# Side-chain swaps in a minibinder against a PadR-family transcriptional regulator

Target, a PadR-family transcriptional regulator: MPTAKPDLLHGTLDLLILRALALGALHGWAVSKRIQEMSRDVLRVNQGSLYPALYRLEDRGWITGDDGTSPEGRRIKLYRLTAAGRRQLTQEVAAWRLFSGAVENVLGTT

Starting binder: SAQAAREFRQLQQLFKDQGAIERQQLIDAGASDAEIRKFERRYRAAYEEAKREFEQYVAEEFVRQ

In silico complex, binder last:
């Protein structure tokens, strides 16, 4: 019996991060909460995967992280989608929809 | 608090477990020592950011009491 929540596939986390940031700039903790909220808590975001993925996406130029200080004086990093990141997100969503639709045709819409 | 300490230990364990998996994946893919060291530096920076975020949320929770 399947009882576990779906694990994120490699590269799927990157897509979800870009999607969460398309709705507005977020610090890292808020990105994970946004993904969980948007998935209605079906997807769990592993913090050990999330923050490294943010750094990888920044290295690719798809997001920027601006270091700053919270109102409480703590160091935070606020992430925003870049123009390149928005173009990447559009392409990845289209590819995912094509792929997932094809898979659904094979599995169960027959 | 005791709850916060347990949650912090869970965060540490998550990072340790995931880091070991990703490091091994690099080794299996033939990554150089330099590539592995670069991964480790980035991973450590990611952990420190996650730790700062955790500490902020704990502190905010208690200040608004």
């Amino acid at each position: 019996m399947p009882t576990a929540k779906p694990d994120l596939l490699h590269g799927t986390l990157d897509l979800l991060i870009l999607r969460a940031l398309a709705l507005g700039a977020l610090h890292g903790w808020a990105v994970s909460k946004r993904i969980q909220e948007m998935s209605r808590d079906v997807l769990r975001v592993n913090q050990g995967s999330l923050y490294p993925a943010l750094y990888r996406l920044e290295d690719r130029g798809w997001i920027t992280g601006d270091d700053g200080t919270s109102p409480e004086g703590r160091r935070i990093k606020l992430y925003r989608l870049t123009a390149a990141g928005r173009r990447q997100l559009t392409q990845e969503v289209a590819a995912w929809r094509l792929f997932s639709g094809a898979v659904e045709n094979v599995l169960g819409t027959t | 608090s005791a709850q916060a300490a347990r949650e912090f230990r869970q965060l540490q364990q998550l990072f340790k477990d995931q880091g070991a998996i990703e490091r091994q994946q690099l080794i299996d893919a033939g990554a150089s020592d330099a590539e592995i060291r670069k991964f480790e530096r980035r991973y450590r920076a990611a952990y420190e950011e996650a730790k700062r975020e955790f500490e902020q949320y704990v502190a905010e929770e208690f200040v608004r009491q």

All structures and binding effects described here were computed, not measured.

1. Relative to the starting binder, the first incumbent, F15V with Q18I was predicted to bind far worse. On binder helix 1, F15 had rested against target Q47, G48, Y51 and P52, while Q18 had hydrogen-bonded to target S49. The candidate could not be placed reliably. Valine covers less surface and isoleucine's side chain cannot hydrogen-bond, so either swap could have been responsible.

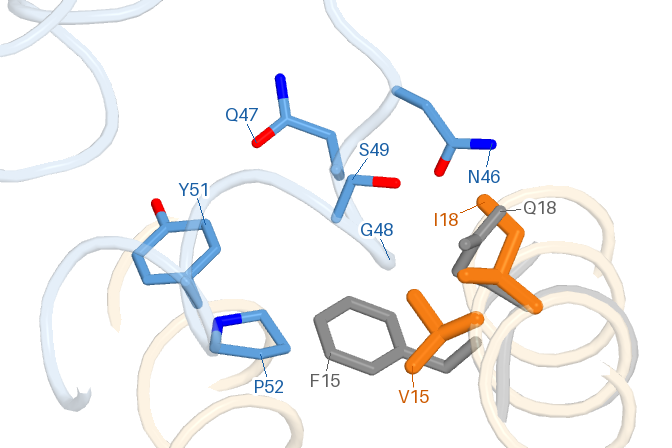
F15V and Q18I laid onto the earlier pose near target Q47, G48, S49 and Y51, with old side chains gray, new ones orange and target residues blue. Each close-up shows one of several predicted models, with close polar atoms joined by dashes; the text goes by what most predictions agree on, which may be fewer bonds.

2. For the Y43V candidate, binding was expected to be weaker than the incumbent's. Y43, on binder helix 2, had hydrogen-bonded to the backbone of target G48 and leaned on target P52. Valine kept no consistent contact, presumably because it lacks both the reach and the hydroxyl.

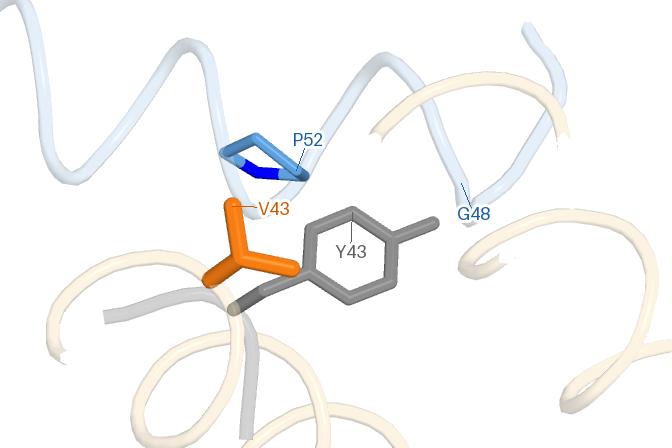
Y43V beside target G48 and P52.

3. The E49Q candidate engaged the target less strongly than the incumbent did in the prediction. E49, on binder helix 2, had lain against target Y51, K77 and Y79 and hydrogen-bonded to Y55 and Y79. No dependable binding geometry emerged with glutamine. Since the two side chains are nearly the same size, the negative charge probably mattered, as would suit a site lined by tyrosine hydroxyls and a lysine.

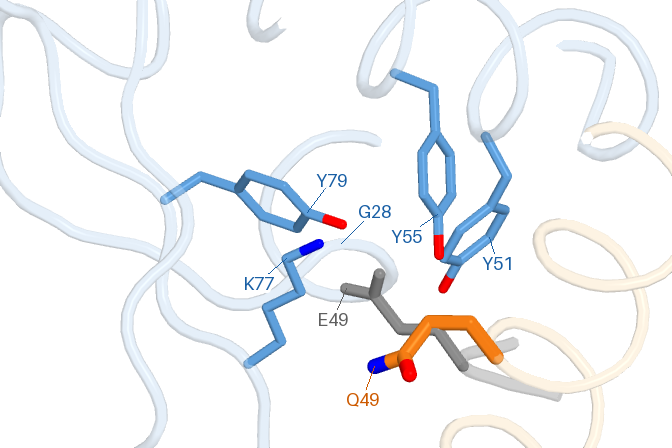
E49Q among target Y51, Y55, K77 and Y79.

4. Predicted binding with E53D improved greatly, and this candidate became the incumbent. On binder helix 2, glutamate had hydrogen-bonded to target H27 and the backbone of G28. Aspartate gave up the H27 bond, kept the one to G28, and added bonds to target Y51 and the backbone of W29. Being one carbon shorter apparently seated the carboxylate better against the target's backbone, whose NH groups are natural partners for an acid.

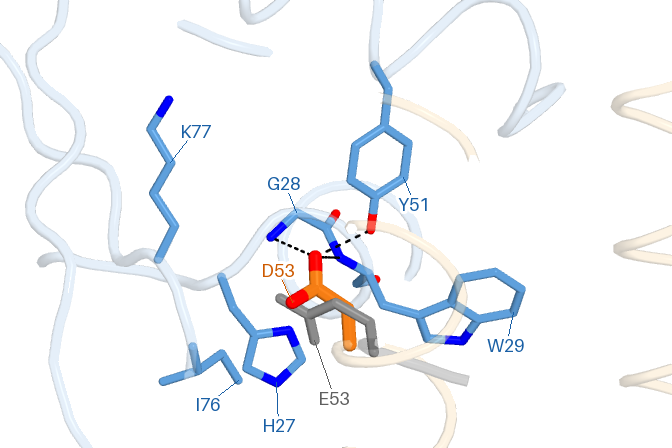
E53D beside target H27, G28, W29 and Y51.

5. A46I was flagged in the prediction as much looser than the incumbent. The alanine, on binder helix 2, had touched target Y55 and hydrogen-bonded to it through its own backbone. Isoleucine contacted target Y51 and Y55 but lost that bond, and binder Q18 and Y43 lost their hydrogen bonds too. A side chain that branches so near the backbone may have nudged the binder out of position.

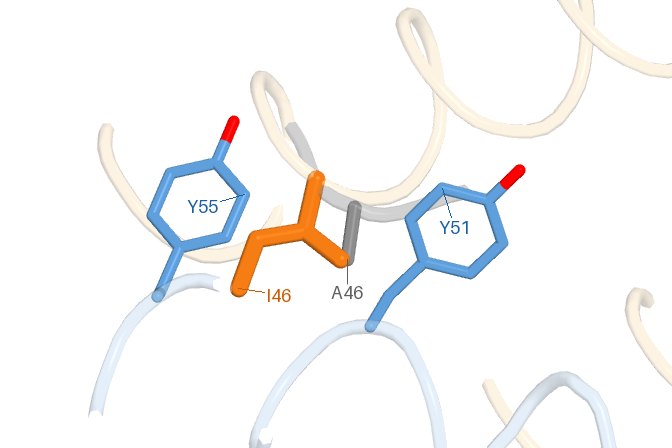
A46I next to target Y51 and Y55.

6. The L11Y swap went down as a computed regression from the incumbent. On binder helix 1, tyrosine kept leucine's contact with target W29 and also reached Q47, while binder E7 gained a salt bridge to target K33. However, binder F15 left target Y51, and binder Q18 and A46 lost hydrogen bonds to target S49 and Y55, respectively. The ring's local gains seemed to cost more elsewhere.

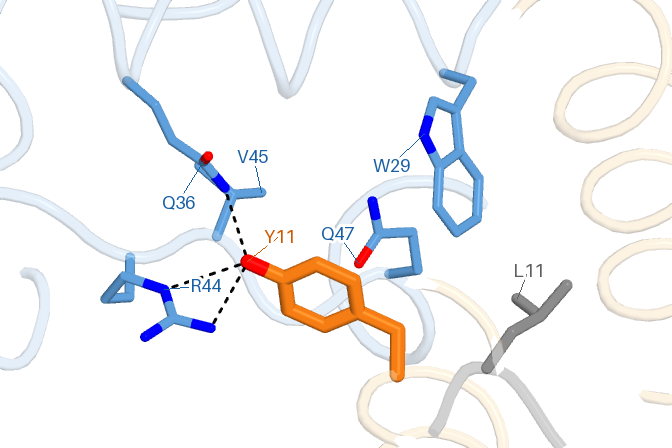
L11Y near target W29, Q36 and Q47.

7. Relative to the incumbent, R42E with D53G was predicted to bind far worse. On binder helix 2, R42 had formed a salt bridge with target D59, and D53 had hydrogen-bonded to target G28, W29 and Y51. The candidate had no trustworthy placement. Putting an acid opposite an acid and removing the aspartate side chain could both have hurt, but their effects could not be separated.

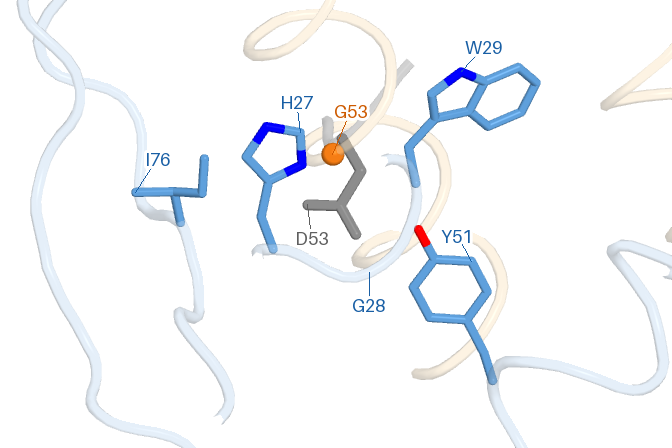
D53G beside target G28, W29 and Y51.

8. For the candidate carrying R42H and D53T, expected binding was much weaker than the incumbent's. Its position on the target was uncertain, leaving only chemistry as a guide. Histidine is mostly neutral and would be a poorer partner than arginine for target D59, while threonine's hydroxyl was unlikely to reproduce aspartate's bonds around target G28.

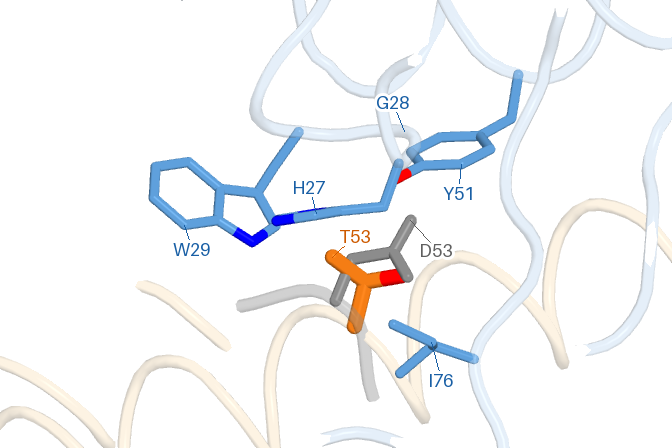
D53T near target H27, G28, W29 and Y51.

9. With L11R and E49L, the modelled binder engaged the target far less strongly than the incumbent did. Arginine stayed on target W29 and hydrogen-bonded to Q36 and the backbone of V45, but brought its positive charge near target K33. Leucine still touched target Y51 and K77, without glutamate's bonds to Y55 and Y79. Repulsion, the missing bonds or both may have outweighed the new contacts.

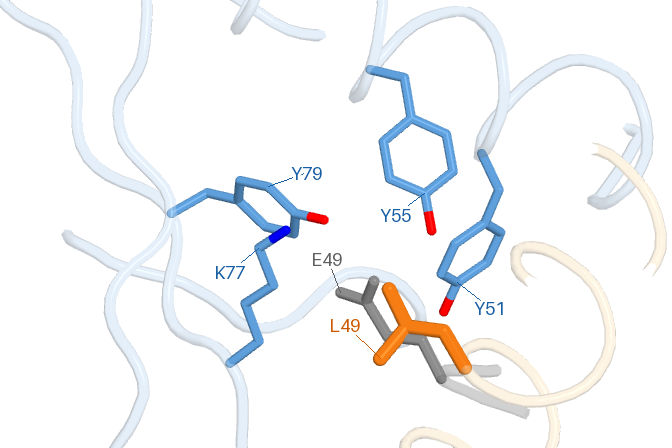
E49L among target Y51, Y55, K77 and Y79.

10. Computed binding with F15M worsened sharply. Phenylalanine had covered target Q47, G48 and Y51, whereas methionine met G48 and P52. Nearby, binder Q18 lost its hydrogen bond to target N46 and its contact with G48. Hydrophobic character alone appeared insufficient, perhaps because a flat, rigid ring fits over the surface around a glycine better than a flexible chain does.

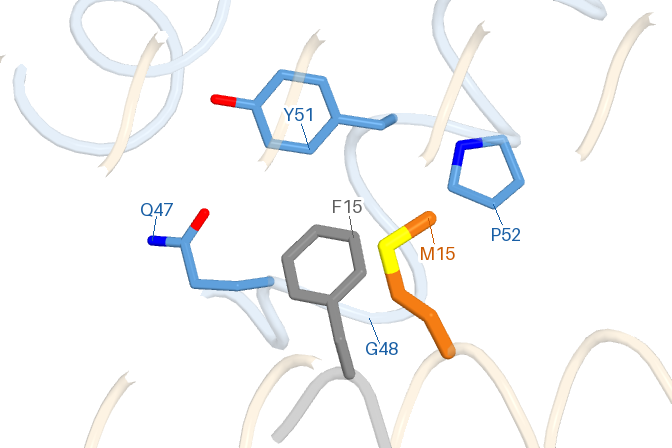
F15M against target Q47, G48, Y51 and P52.

11. A46Y with V63R was flagged by the prediction as tighter than the incumbent, and both swaps were carried forward. On binder helix 2, tyrosine spread across target Y51, P52 and Y55, where alanine had reached only Y55. Near the end of that helix, arginine turned valine's glancing contact with target E72 into a salt bridge. Some interactions lapsed, including the bridge from binder R42 to target D59 and the bond from binder D53 to target W29. Either swap, or both, could have supplied the gain.

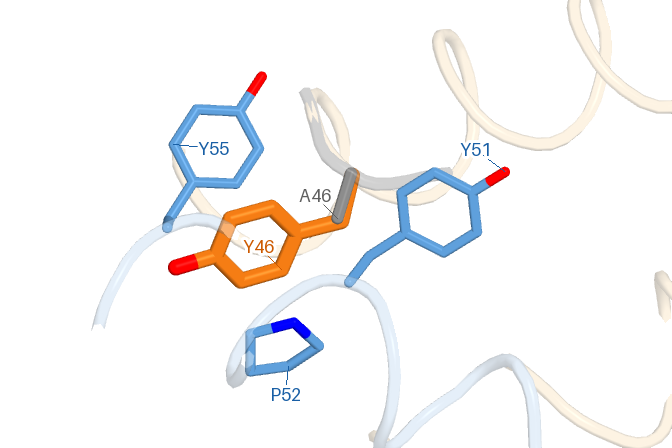
A46Y beside target Y51, P52 and Y55.

12. The A50L swap registered as a large predicted regression from the incumbent. Alanine, on binder helix 2, had sat against target Y51, and leucine reached W29 as well. Yet binder F15 came off target Y51, and binder Q18 and Y43 lost their respective hydrogen bonds to target N46 and G48. The larger side chain probably acted as a wedge where the proteins needed to lie close.

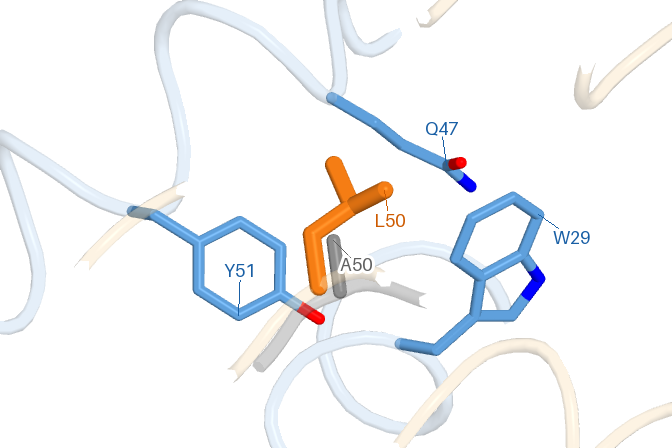
A50L near target W29, Q47 and Y51.

13. Compared with the incumbent, Q18H with D53L was computed to bind far worse. Binder Q18 had hydrogen-bonded to target N46 and S49, and binder D53 to target G28 and Y51. No convincing arrangement of the complex was found. Leucine resembles aspartate in shape but cannot make its side-chain bonds, a plausible cause, although the histidine may also have contributed.

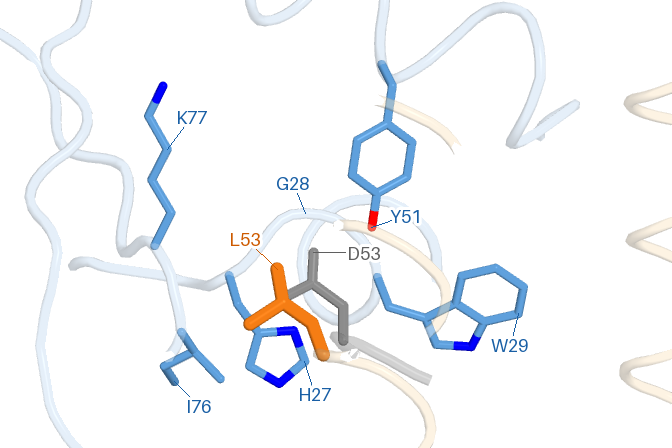
D53L laid onto the earlier pose beside target H27, G28, W29 and Y51.

14. For E49R with D53L, binding was expected to be far weaker than the incumbent's. These swaps removed the binder acids that had bonded to target Y55, Y79, G28 and Y51, and the new contacts could not be established. In the old arrangement, arginine would have brought positive charge toward target K77, and leucine would have faced polar backbone with nothing to offer it.

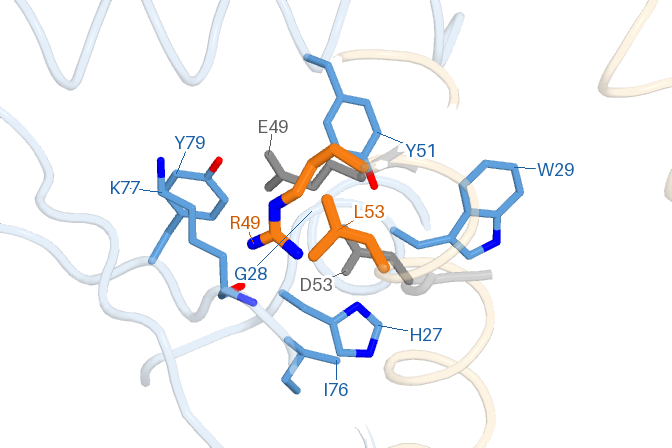
E49R and D53L laid onto the earlier pose near target G28, Y51, K77 and Y79.

15. The E49I candidate was modelled as engaging the target less strongly than the incumbent did. Isoleucine stayed against target Y51 but lost glutamate's contact with K77 and its hydrogen bonds to Y55 and Y79, while binder R42 picked up a contact with target Y55. As with glutamine, the result suggested that this site preferred a carboxylate.

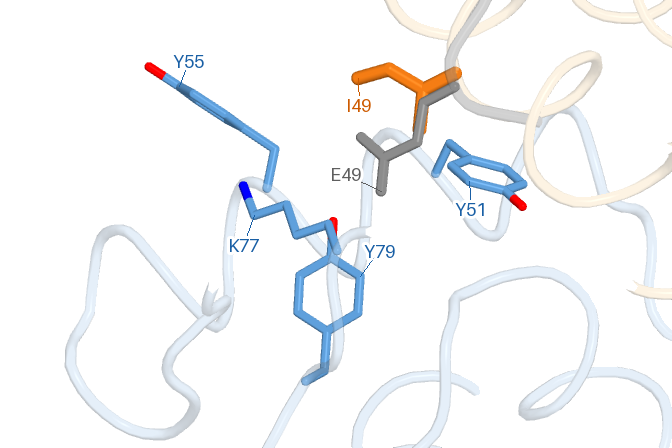
E49I among target Y51, Y55, K77 and Y79.

16. Predicted binding with D53H worsened greatly. Aspartate had nestled against target H27, W29 and Y51 while bonding to the G28 backbone; with histidine, the binder's placement was unresolved. Made alone, this swap showed the position's sensitivity directly. A bulkier, largely uncharged ring probably could not stand in for a compact acid.

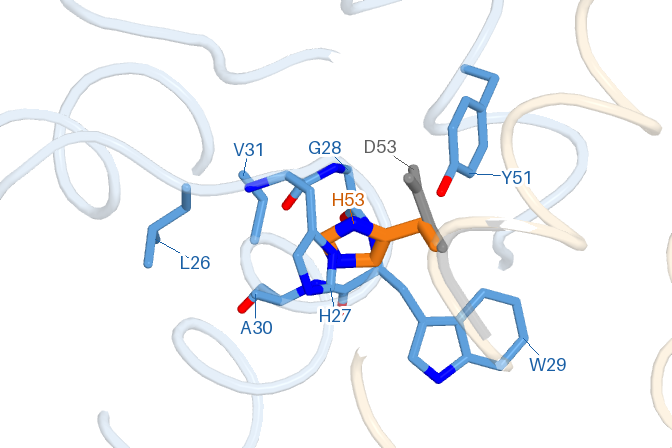
D53H beside target H27, G28, W29 and Y51.

17. E22Y was flagged in the prediction as tighter than the incumbent and was kept. On binder helix 1, glutamate had only grazed target G48, S49 and P52, whereas tyrosine settled against S49. The ring may have added useful packing where the charged side chain had contributed little.

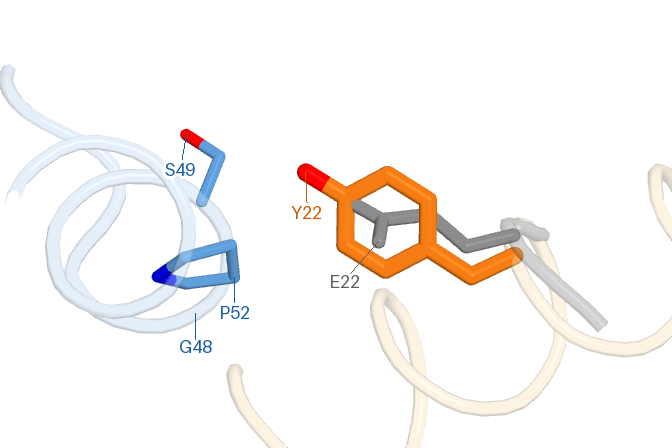
E22Y near target G48, S49 and P52.

The best candidate overall carried E22Y, A46Y, E53D and V63R. It was predicted to bind far better than the starting binder, and its interface was modelled with confidence.

Final binder: SAQAAREFRQLQQLFKDQGAIYRQQLIDAGASDAEIRKFERRYRAYYEEAKRDFEQYVAEEFRRQ

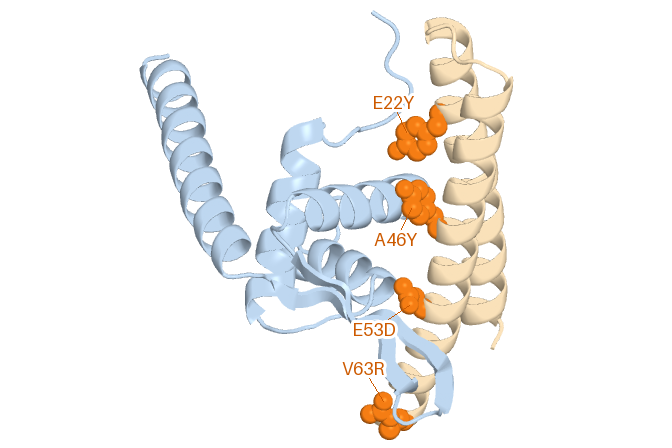
The whole final complex, with the target pale blue, the binder pale orange and the side chains of E22Y, A46Y, E53D and V63R as orange spheres.

Against this target, the predictions favored a pair of acids on binder helix 2. Position 53 did best as aspartate, bonded to target Y51 and the G28 backbone; glutamate and histidine fared far worse, as did paired swaps that placed glycine, threonine or leucine there. Binder position 49 did best as glutamate, bonded to target Y55 and Y79 beside K77, and every candidate that removed its charge lost ground.

Around target G48 to Y55, the predictions favored aromatic binder residues: phenylalanine at 15 and tyrosine at 22 and 43. Tyrosine at binder position 46 and arginine at 63, opposite target E72, were favored as a pair. Binder Q18 supplied hydrogen bonding near the rings, though it was never changed alone.

The things to avoid in the binder were trading the rings at 15 and 43 for non-aromatic chains, isoleucine at 46, leucine in place of the small alanine at 50, and tyrosine in place of leucine at 11. Those last three swaps each added local contact while hydrogen bonds disappeared elsewhere, so a new contact was best judged by what happened across the whole interface.